Nanobody variants against a bacterial response regulator receiver protein

Target, the response regulator receiver protein: MTKKTKSVLIVDDNQQLRELVRLTLAFSEYQLHEAENAIEALQLIKQIRPDVILLDIMMPGDLNGLDVCAQIKSDPNIRDTRVIILSAKGQKMDLVAGDLVGADAYFVKPFSPISLLESIDGHAPPNRQW

Starting nanobody, numbered sequentially along the chain: EVQLVESGGGLVQPGGSLRLSCAASGSVFNIIVMAWYRQAPGKGRELVAGIYSNGDTRYADSVKGRFTISRDNAKNTLYLQMNSLRPEDTAVYYCAFLLRGRLRPGVLLYWGQGTLVTVSS

Co-folded model of the target and the binder:
Amino acid sequence: MTKKTKSVLIVDDNQQLRELVRLTLAFSEYQLHEAENAIEALQLIKQIRPDVILLDIMMPGDLNGLDVCAQIKSDPNIRDTRVIILSAKGQKMDLVAGDLVGADAYFVKPFSPISLLESIDGHAPPNRQW
Amino acid sequence: EVQLVESGGGLVQPGGSLRLSCAASGSVFNIIVMAWYRQAPGKGRELVAGIYSNGDTRYADSVKGRFTISRDNAKNTLYLQMNSLRPEDTAVYYCAFLLRGRLRPGVLLYWGQGTLVTVSS
Repeated sequence: MTKKTKSVLIVDDNQQLRELVRLTLAFSEYQLHEAENAIEALQLIKQIRPDVILLDIMMPGDLNGLDVCAQIKSDPNIRDTRVIILSAKGQKMDLVAGDLVGADAYFVKPFSPISLLESIDGHAPPNRQW
Repeated sequence: EVQLVESGGGLVQPGGSLRLSCAASGSVFNIIVMAWYRQAPGKGRELVAGIYSNGDTRYADSVKGRFTISRDNAKNTLYLQMNSLRPEDTAVYYCAFLLRGRLRPGVLLYWGQGTLVTVSS
């Protein structure tokens, strides 16, 4: 029986951060994809149907990461996708909004590589810091 | 601009019932979720229940089976039916609406002023 490789979409406009996340995940057998903005992310989500999305809140353009999460969770065809939001330190209001839009986990940067890997695999507890 | 006004709080004996209402006024459109939060003295604000635009509901474990969230979309009004009330339900209850931003990216989170619920003998 062949195990399915978990697919992960990394959404962040910062190339250096995407590379850091890619290197963090390199020790695991994930199929990695990247997007630089919300519109590209939403298109890739429909094409790839990733198992997990690592989603930065602050991105340039008409939509940010909270908009992307809200759209994913409101669409019955894709709402099962696990959404992990990455945010800057100290944004308590973002935590409430993130939880309400249905984010599955919420990490404040900088984050522990081990904790991130556990959350991708579905073992991390729900975000309880809000 | 959106304004939220809660009503229906008060003093009730254990085992009693209350119905909270939250009326929204202003430019209320693109609602993602409407929710009730509560804050007991000396504690943080916690989610009680939420209802999403697609009708899905979410409840804190401590209130499941006792509280029911509902809405009237035509009136932009949110309700919380609270049954079998316990002293630990004593808190200020807040209404929160999360809307999709229209003219700029992100979501908009609005809070009401709160309504006090006291459950005591």

All structures and binding changes here come from a computational model, not from observation.

The first variant pairs R58→K with L109→W and produces much weaker predicted binding than the starting design, the first parent. In that parent, CDR2's R58 forms a salt bridge and a backbone hydrogen bond with target D99, while CDR3's L109 packs against target V96. Lysine keeps the charge but offers fewer hydrogen-bond donors, and tryptophan is far bulkier. The model cannot place the variant reliably, so its contacts are unknown.

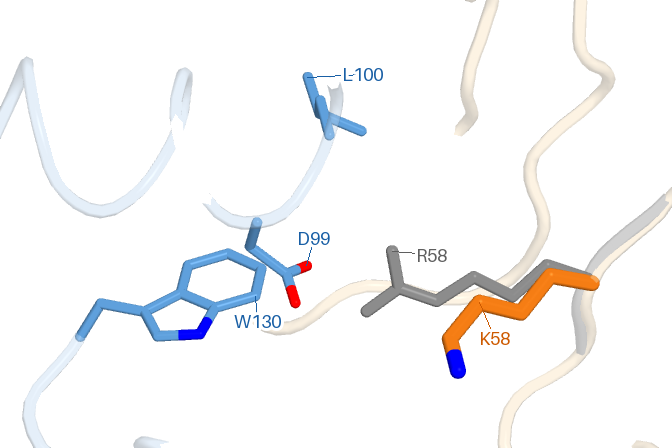
R58→K on the parent's pose, with the old side chain gray, the new one orange and target D99, L100 and W130 blue. Throughout, dashed lines are the polar contacts of just the one model drawn; the discussion ignores those that don't recur across predictions.

Per the model, binding after Y52→M and L98→V falls sharply. CDR2's Y52 hydrogen-bonds to the backbone of target L100, and CDR3's L98 rests against target A97 and L100. Methionine has no hydroxyl and valine has less reach, so either could explain why no dependable pose emerges.

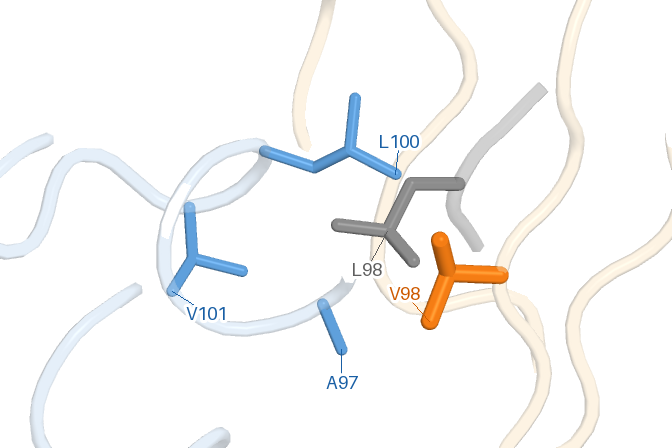
L98→V beside target A97, L100 and V101.

With R100→I and L109→D, the binder is predicted to bind much less avidly. CDR3's R100 only grazes target D67 and A70, whereas L109 covers target V96. The new pose is uncertain, but a charge against that nonpolar side chain is plausibly costly.

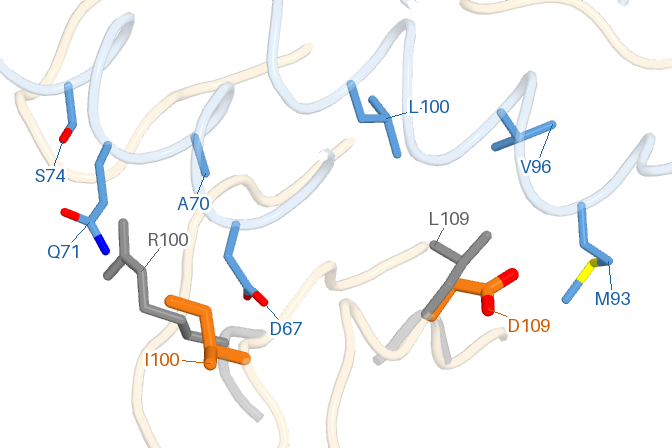
R100→I and L109→D on the parent's pose, near target D67, A70 and V96.

L98→V with R104→N produces far weaker predicted binding and no trustworthy pose. CDR3's R104 hardly reaches target D62. Shortening L98 against target A97 and L100 is therefore the likelier cause, though it is not tested alone.

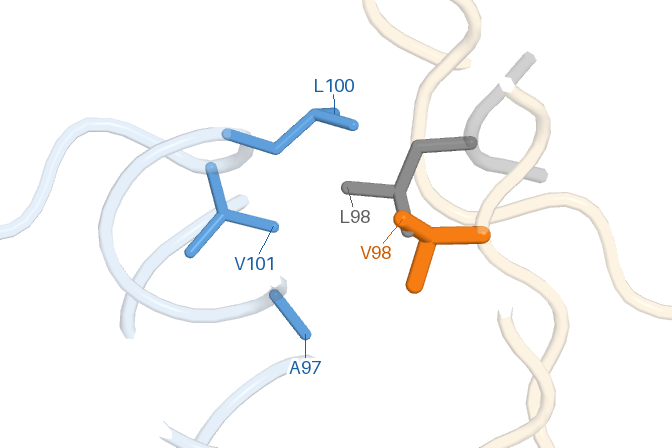
L98→V with target A97, L100 and V101.

After V33→A and M34→Q in CDR1, modelled binding drops steeply and the pose becomes unclear. V33 lies against target L100, and M34 makes no lasting target contact. Position 34 usually points into a nanobody's core, where glutamine could disturb the fold.

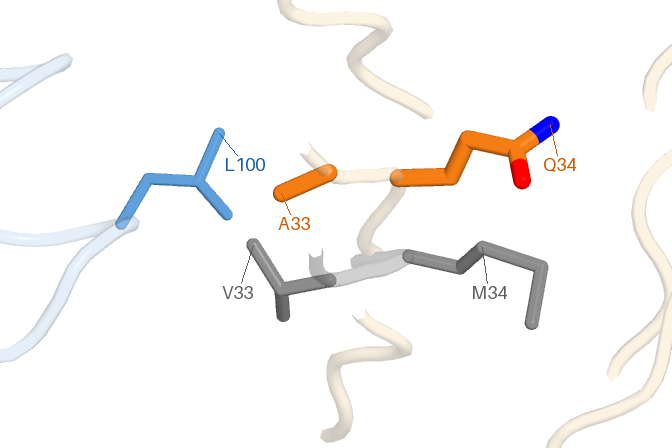
V33→A and M34→Q near target L100.

A binder carrying Y52→M, R100→S and R104→Y is expected to bind much less avidly. Both arginines sit at the fringe of the parent's interface, while Y52 bonds to the backbone of target L100. Losing that hydroxyl may matter, but there is no reliable pose to check.

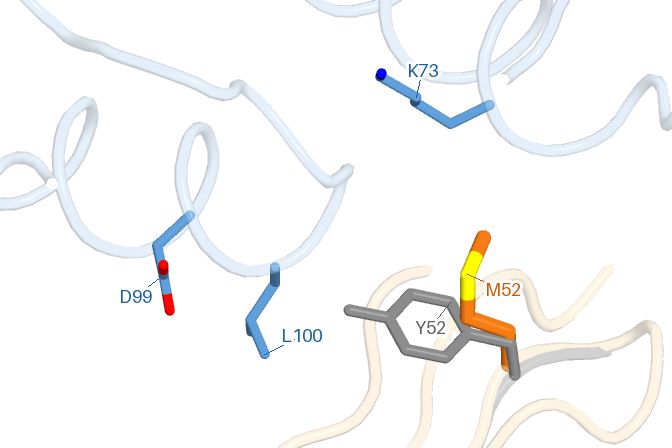
Y52→M on the parent's pose, near target K73, D99 and L100.

What I32→V, L98→I and P105→R produce is a large predicted loss of binding, with no settled pose. CDR1's I32 just brushes target A70, and CDR3's P105 sits against target D62 and L63. Isoleucine branches earlier than leucine and may fit target A97 and L100 poorly, while arginine puts a long, charged chain in place of a compact ring.

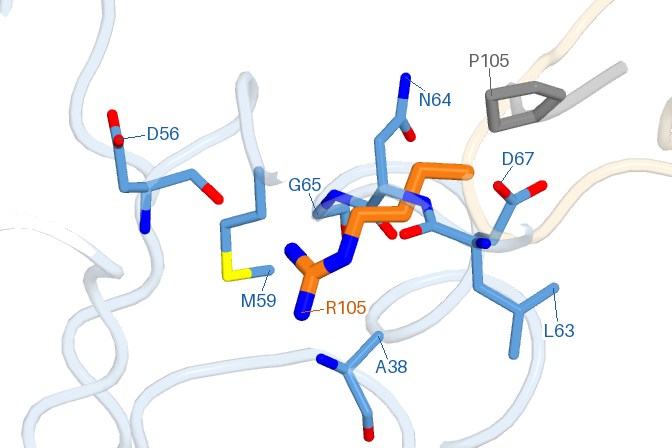
P105→R on the parent's pose, near target M59, L63, N64 and D67.

Computed binding after D56→E, R100→Y and L109→W moves far downward. Glutamate lengthens the CDR2 side chain that pairs with target R79, tyrosine removes a charge near target D67, and tryptophan may crowd target V96. With the pose unresolved, their effects cannot be separated.

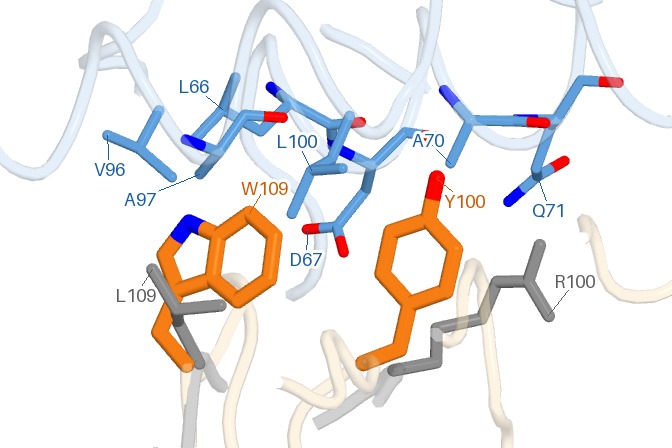
L109→W and R100→Y on the parent's pose, near target D67, A70 and V96.

With V33→A, R104→P and P105→G, the binder is predicted to bind more avidly, and this variant becomes the parent. The mutated residues touch the target only lightly: A33 at L100 and V101, and P104 and G105 around the M58–M59 loop. The pose shifts, however. Binder A35 now packs against target L100, framework Y37 hydrogen-bonds to that residue's backbone, and framework R45 meets target W130. Lost are Y52's bond to target L100, R58's salt bridge to target D99 and G106's backbone bond to target D67.

Moving the proline and adding a glycine may reshape CDR3 enough to allow this seating, though no single mutation can be credited. V33→A is evidently tolerated here, which casts suspicion on M34→Q in the earlier pairing.

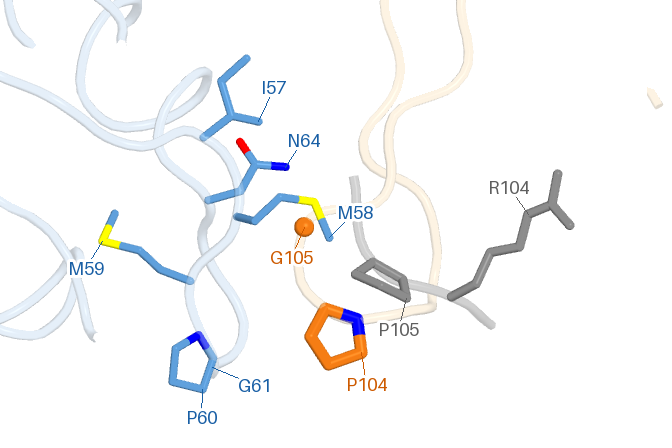
P105→G and R104→P near target I57, M58, M59 and N64, with the old binder laid onto the new pose.

Y52→I, R58→I and P104→R produce much weaker predicted binding and an indeterminate pose. In the new parent, Y52 lies against target A70, K73, S74 and V101 and bonds to the V101 backbone, while R58 bonds to the backbone of target D99 and L100. Isoleucine side chains can make none of these hydrogen bonds, and removing P104 may also loosen CDR3.

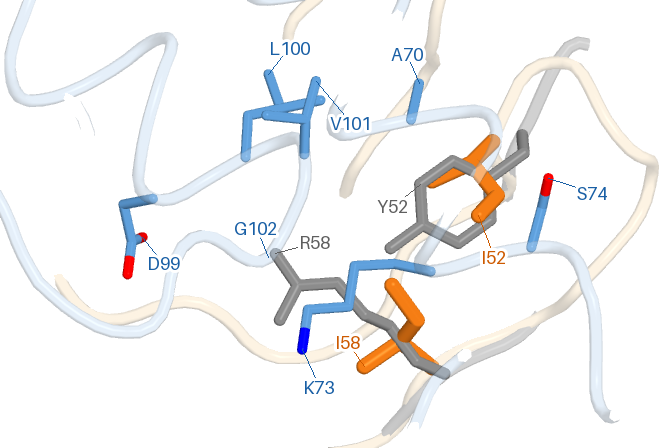
Y52→I and R58→I on the parent's pose, near target K73, D99, L100 and V101.

Per the model, binding after N54→D and D56→A rises, and both mutations are carried forward. Binder position 54 keeps its hydrogen bond to target S74 but loses the one to that residue's backbone. A56 still packs against S74 and gives up the salt bridge to target R79. These losses do not explain the gain, although exposed salt bridges often contribute little.

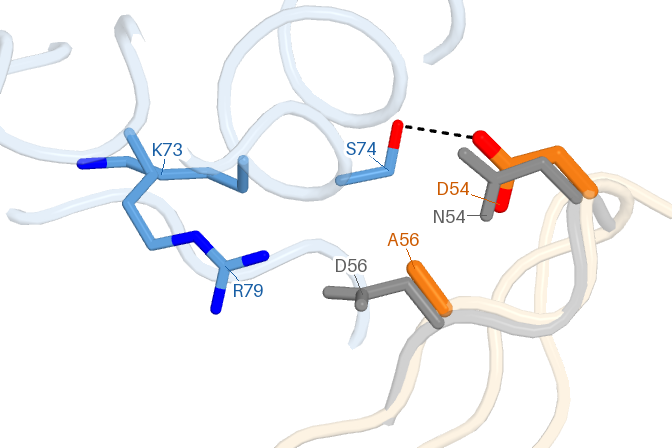
D56→A and N54→D near target K73, S74 and R79.

With A33→G and R100→D, the binder is predicted to bind far less avidly and has no clear pose. In this parent, R100 packs against target D67 and forms a salt bridge with it, so aspartate would turn attraction into repulsion. Glycine also removes A33's light contact with target L100 and V101.

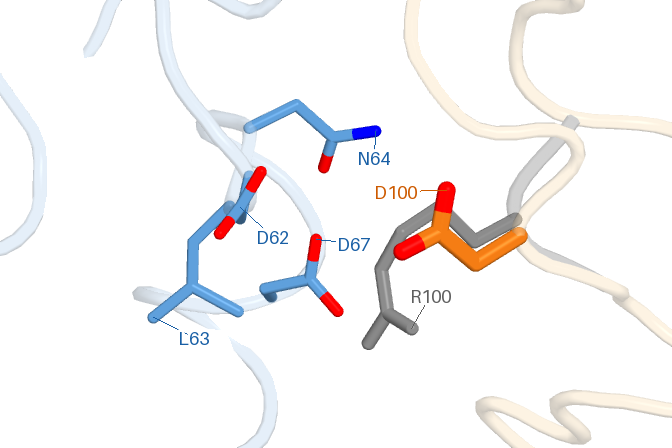
R100→D on the parent's pose, near target D62, N64 and D67.

A33→P with D54→N produces essentially unaltered predicted binding, so the parent stays. P33 packs more fully against target L100 and V101, and N54 regains the bond to the backbone of target S74. Binder I32 loses its packing on target D67, which may offset these additions.

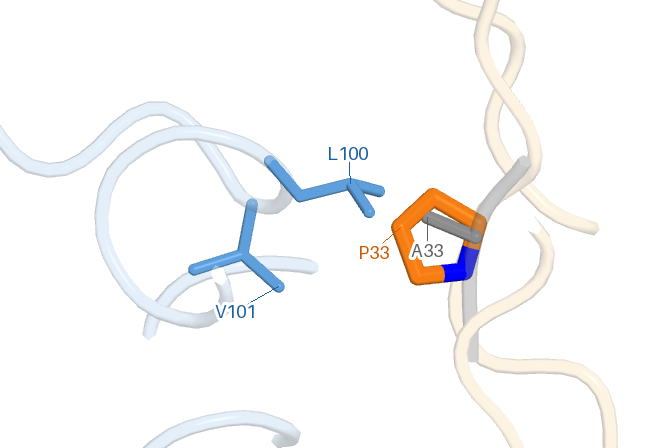
A33→P beside target L100 and V101.

After Y52→E alone, modelled binding falls sharply and no credible pose remains. Glutamate cannot reproduce the ring's broad contact with target A70, K73, S74 and V101, and its carboxylate cannot donate a hydrogen bond to the backbone. Any attraction to target K73 apparently fails to compensate.

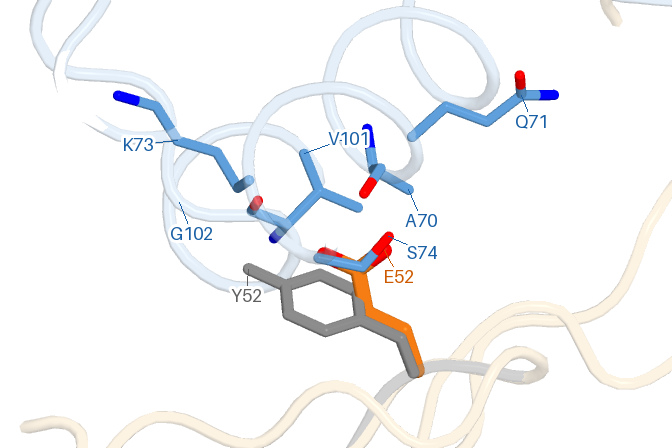
Y52→E on the parent's pose, near target A70, K73, S74 and V101.

With D54→N alone, the binder is expected to bind more avidly, and this variant becomes the parent. Both residues hydrogen-bond to target S74, so the contacts do not explain the gain, though a neutral amide may be easier to bury. The reversion suggests that D56→A drove the earlier predicted improvement, and that A33→P cancelled the benefit of N54.

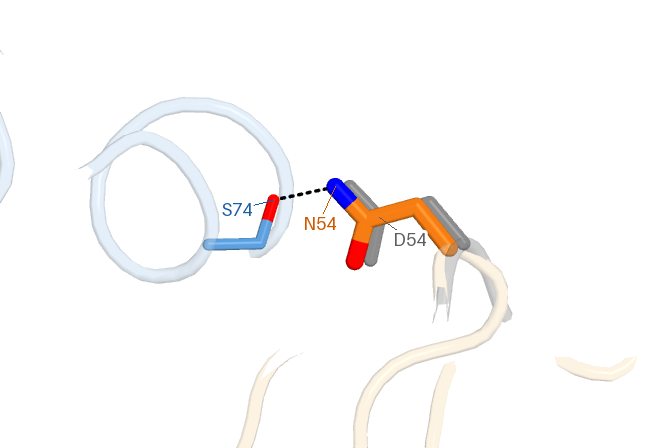
D54→N beside target S74.

Y52→W with L98→F produces far weaker computed binding, without a firm pose. Tryptophan is aromatic but lacks the hydroxyl available to the backbone of target V101. Phenylalanine may be too broad for leucine's place against target A97 and L100.

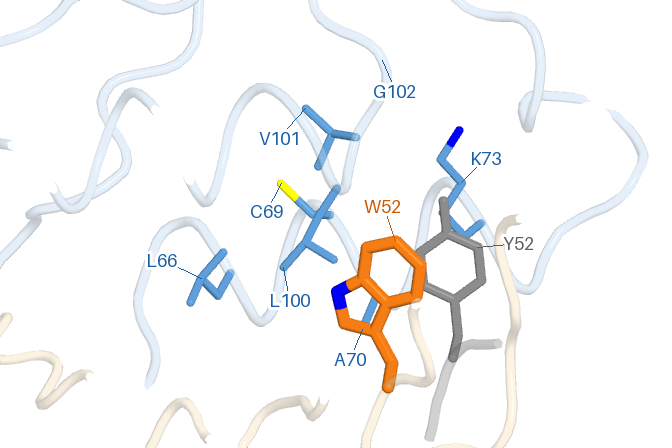
Y52→W near target A70, K73, L100 and V101.

Predicted binding after A35→L, A56→M and L98→W drops steeply. All three enlarge side chains already in contact: A35 with target L100, A56 with target S74, and L98 with target A97 and L100. Crowding is a reasonable guess, but the pose is too uncertain to locate it.

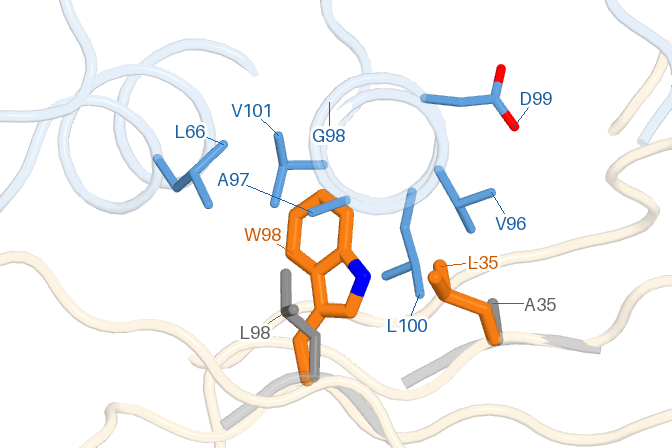
L98→W and A35→L on the parent's pose, near target V96, A97 and L100.

The best design carries V33→A, D56→A, R104→P and P105→G. It is predicted to bind much better than the start, with a confidently modelled interface.

Its sequence: EVQLVESGGGLVQPGGSLRLSCAASGSVFNIIAMAWYRQAPGKGRELVAGIYSNGATRYADSVKGRFTISRDNAKNTLYLQMNSLRPEDTAVYYCAFLLRGRLPGGVLLYWGQGTLVTVSS

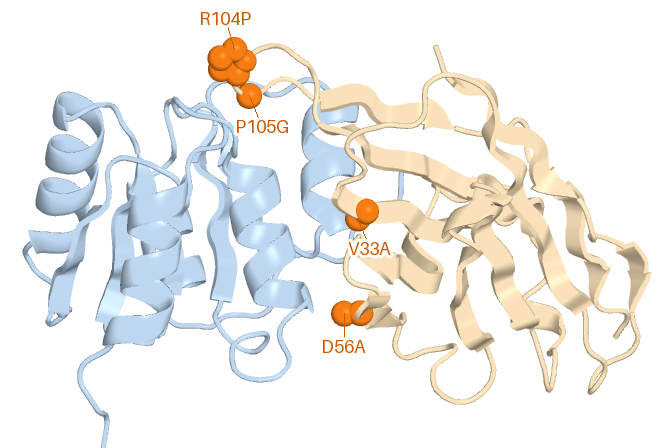
The final complex, with the target pale blue, the binder pale orange and side chains that differ from the start as orange spheres.

The predictions favor closely fitted nonpolar cover for the target's helical surface around L100. Binder A35, Y37 and L98 surround that residue, L109 covers target M93 and V96, W111 adds to V96, and V107 meets target L66. Every variant that changes L98 or L109 fares much worse, though always alongside other mutations.

Around this patch, the model favors tyrosine at binder 52 for packing and a bond to the target V101 backbone, and a neutral asparagine at 54 and a small alanine at 56 against target S74. It retains arginine at binder 58 for the backbone of target D99 and L100, and at binder 100 for target D67, while framework Y37 and R45 hold target W130. The favored pose comes with A33, P104 and G105 as a set. The predictions argue against acidic residues at binder 52, 100 or 109, against extra bulk facing target V96 and L100, and against keeping a salt bridge to target R79 for its own sake.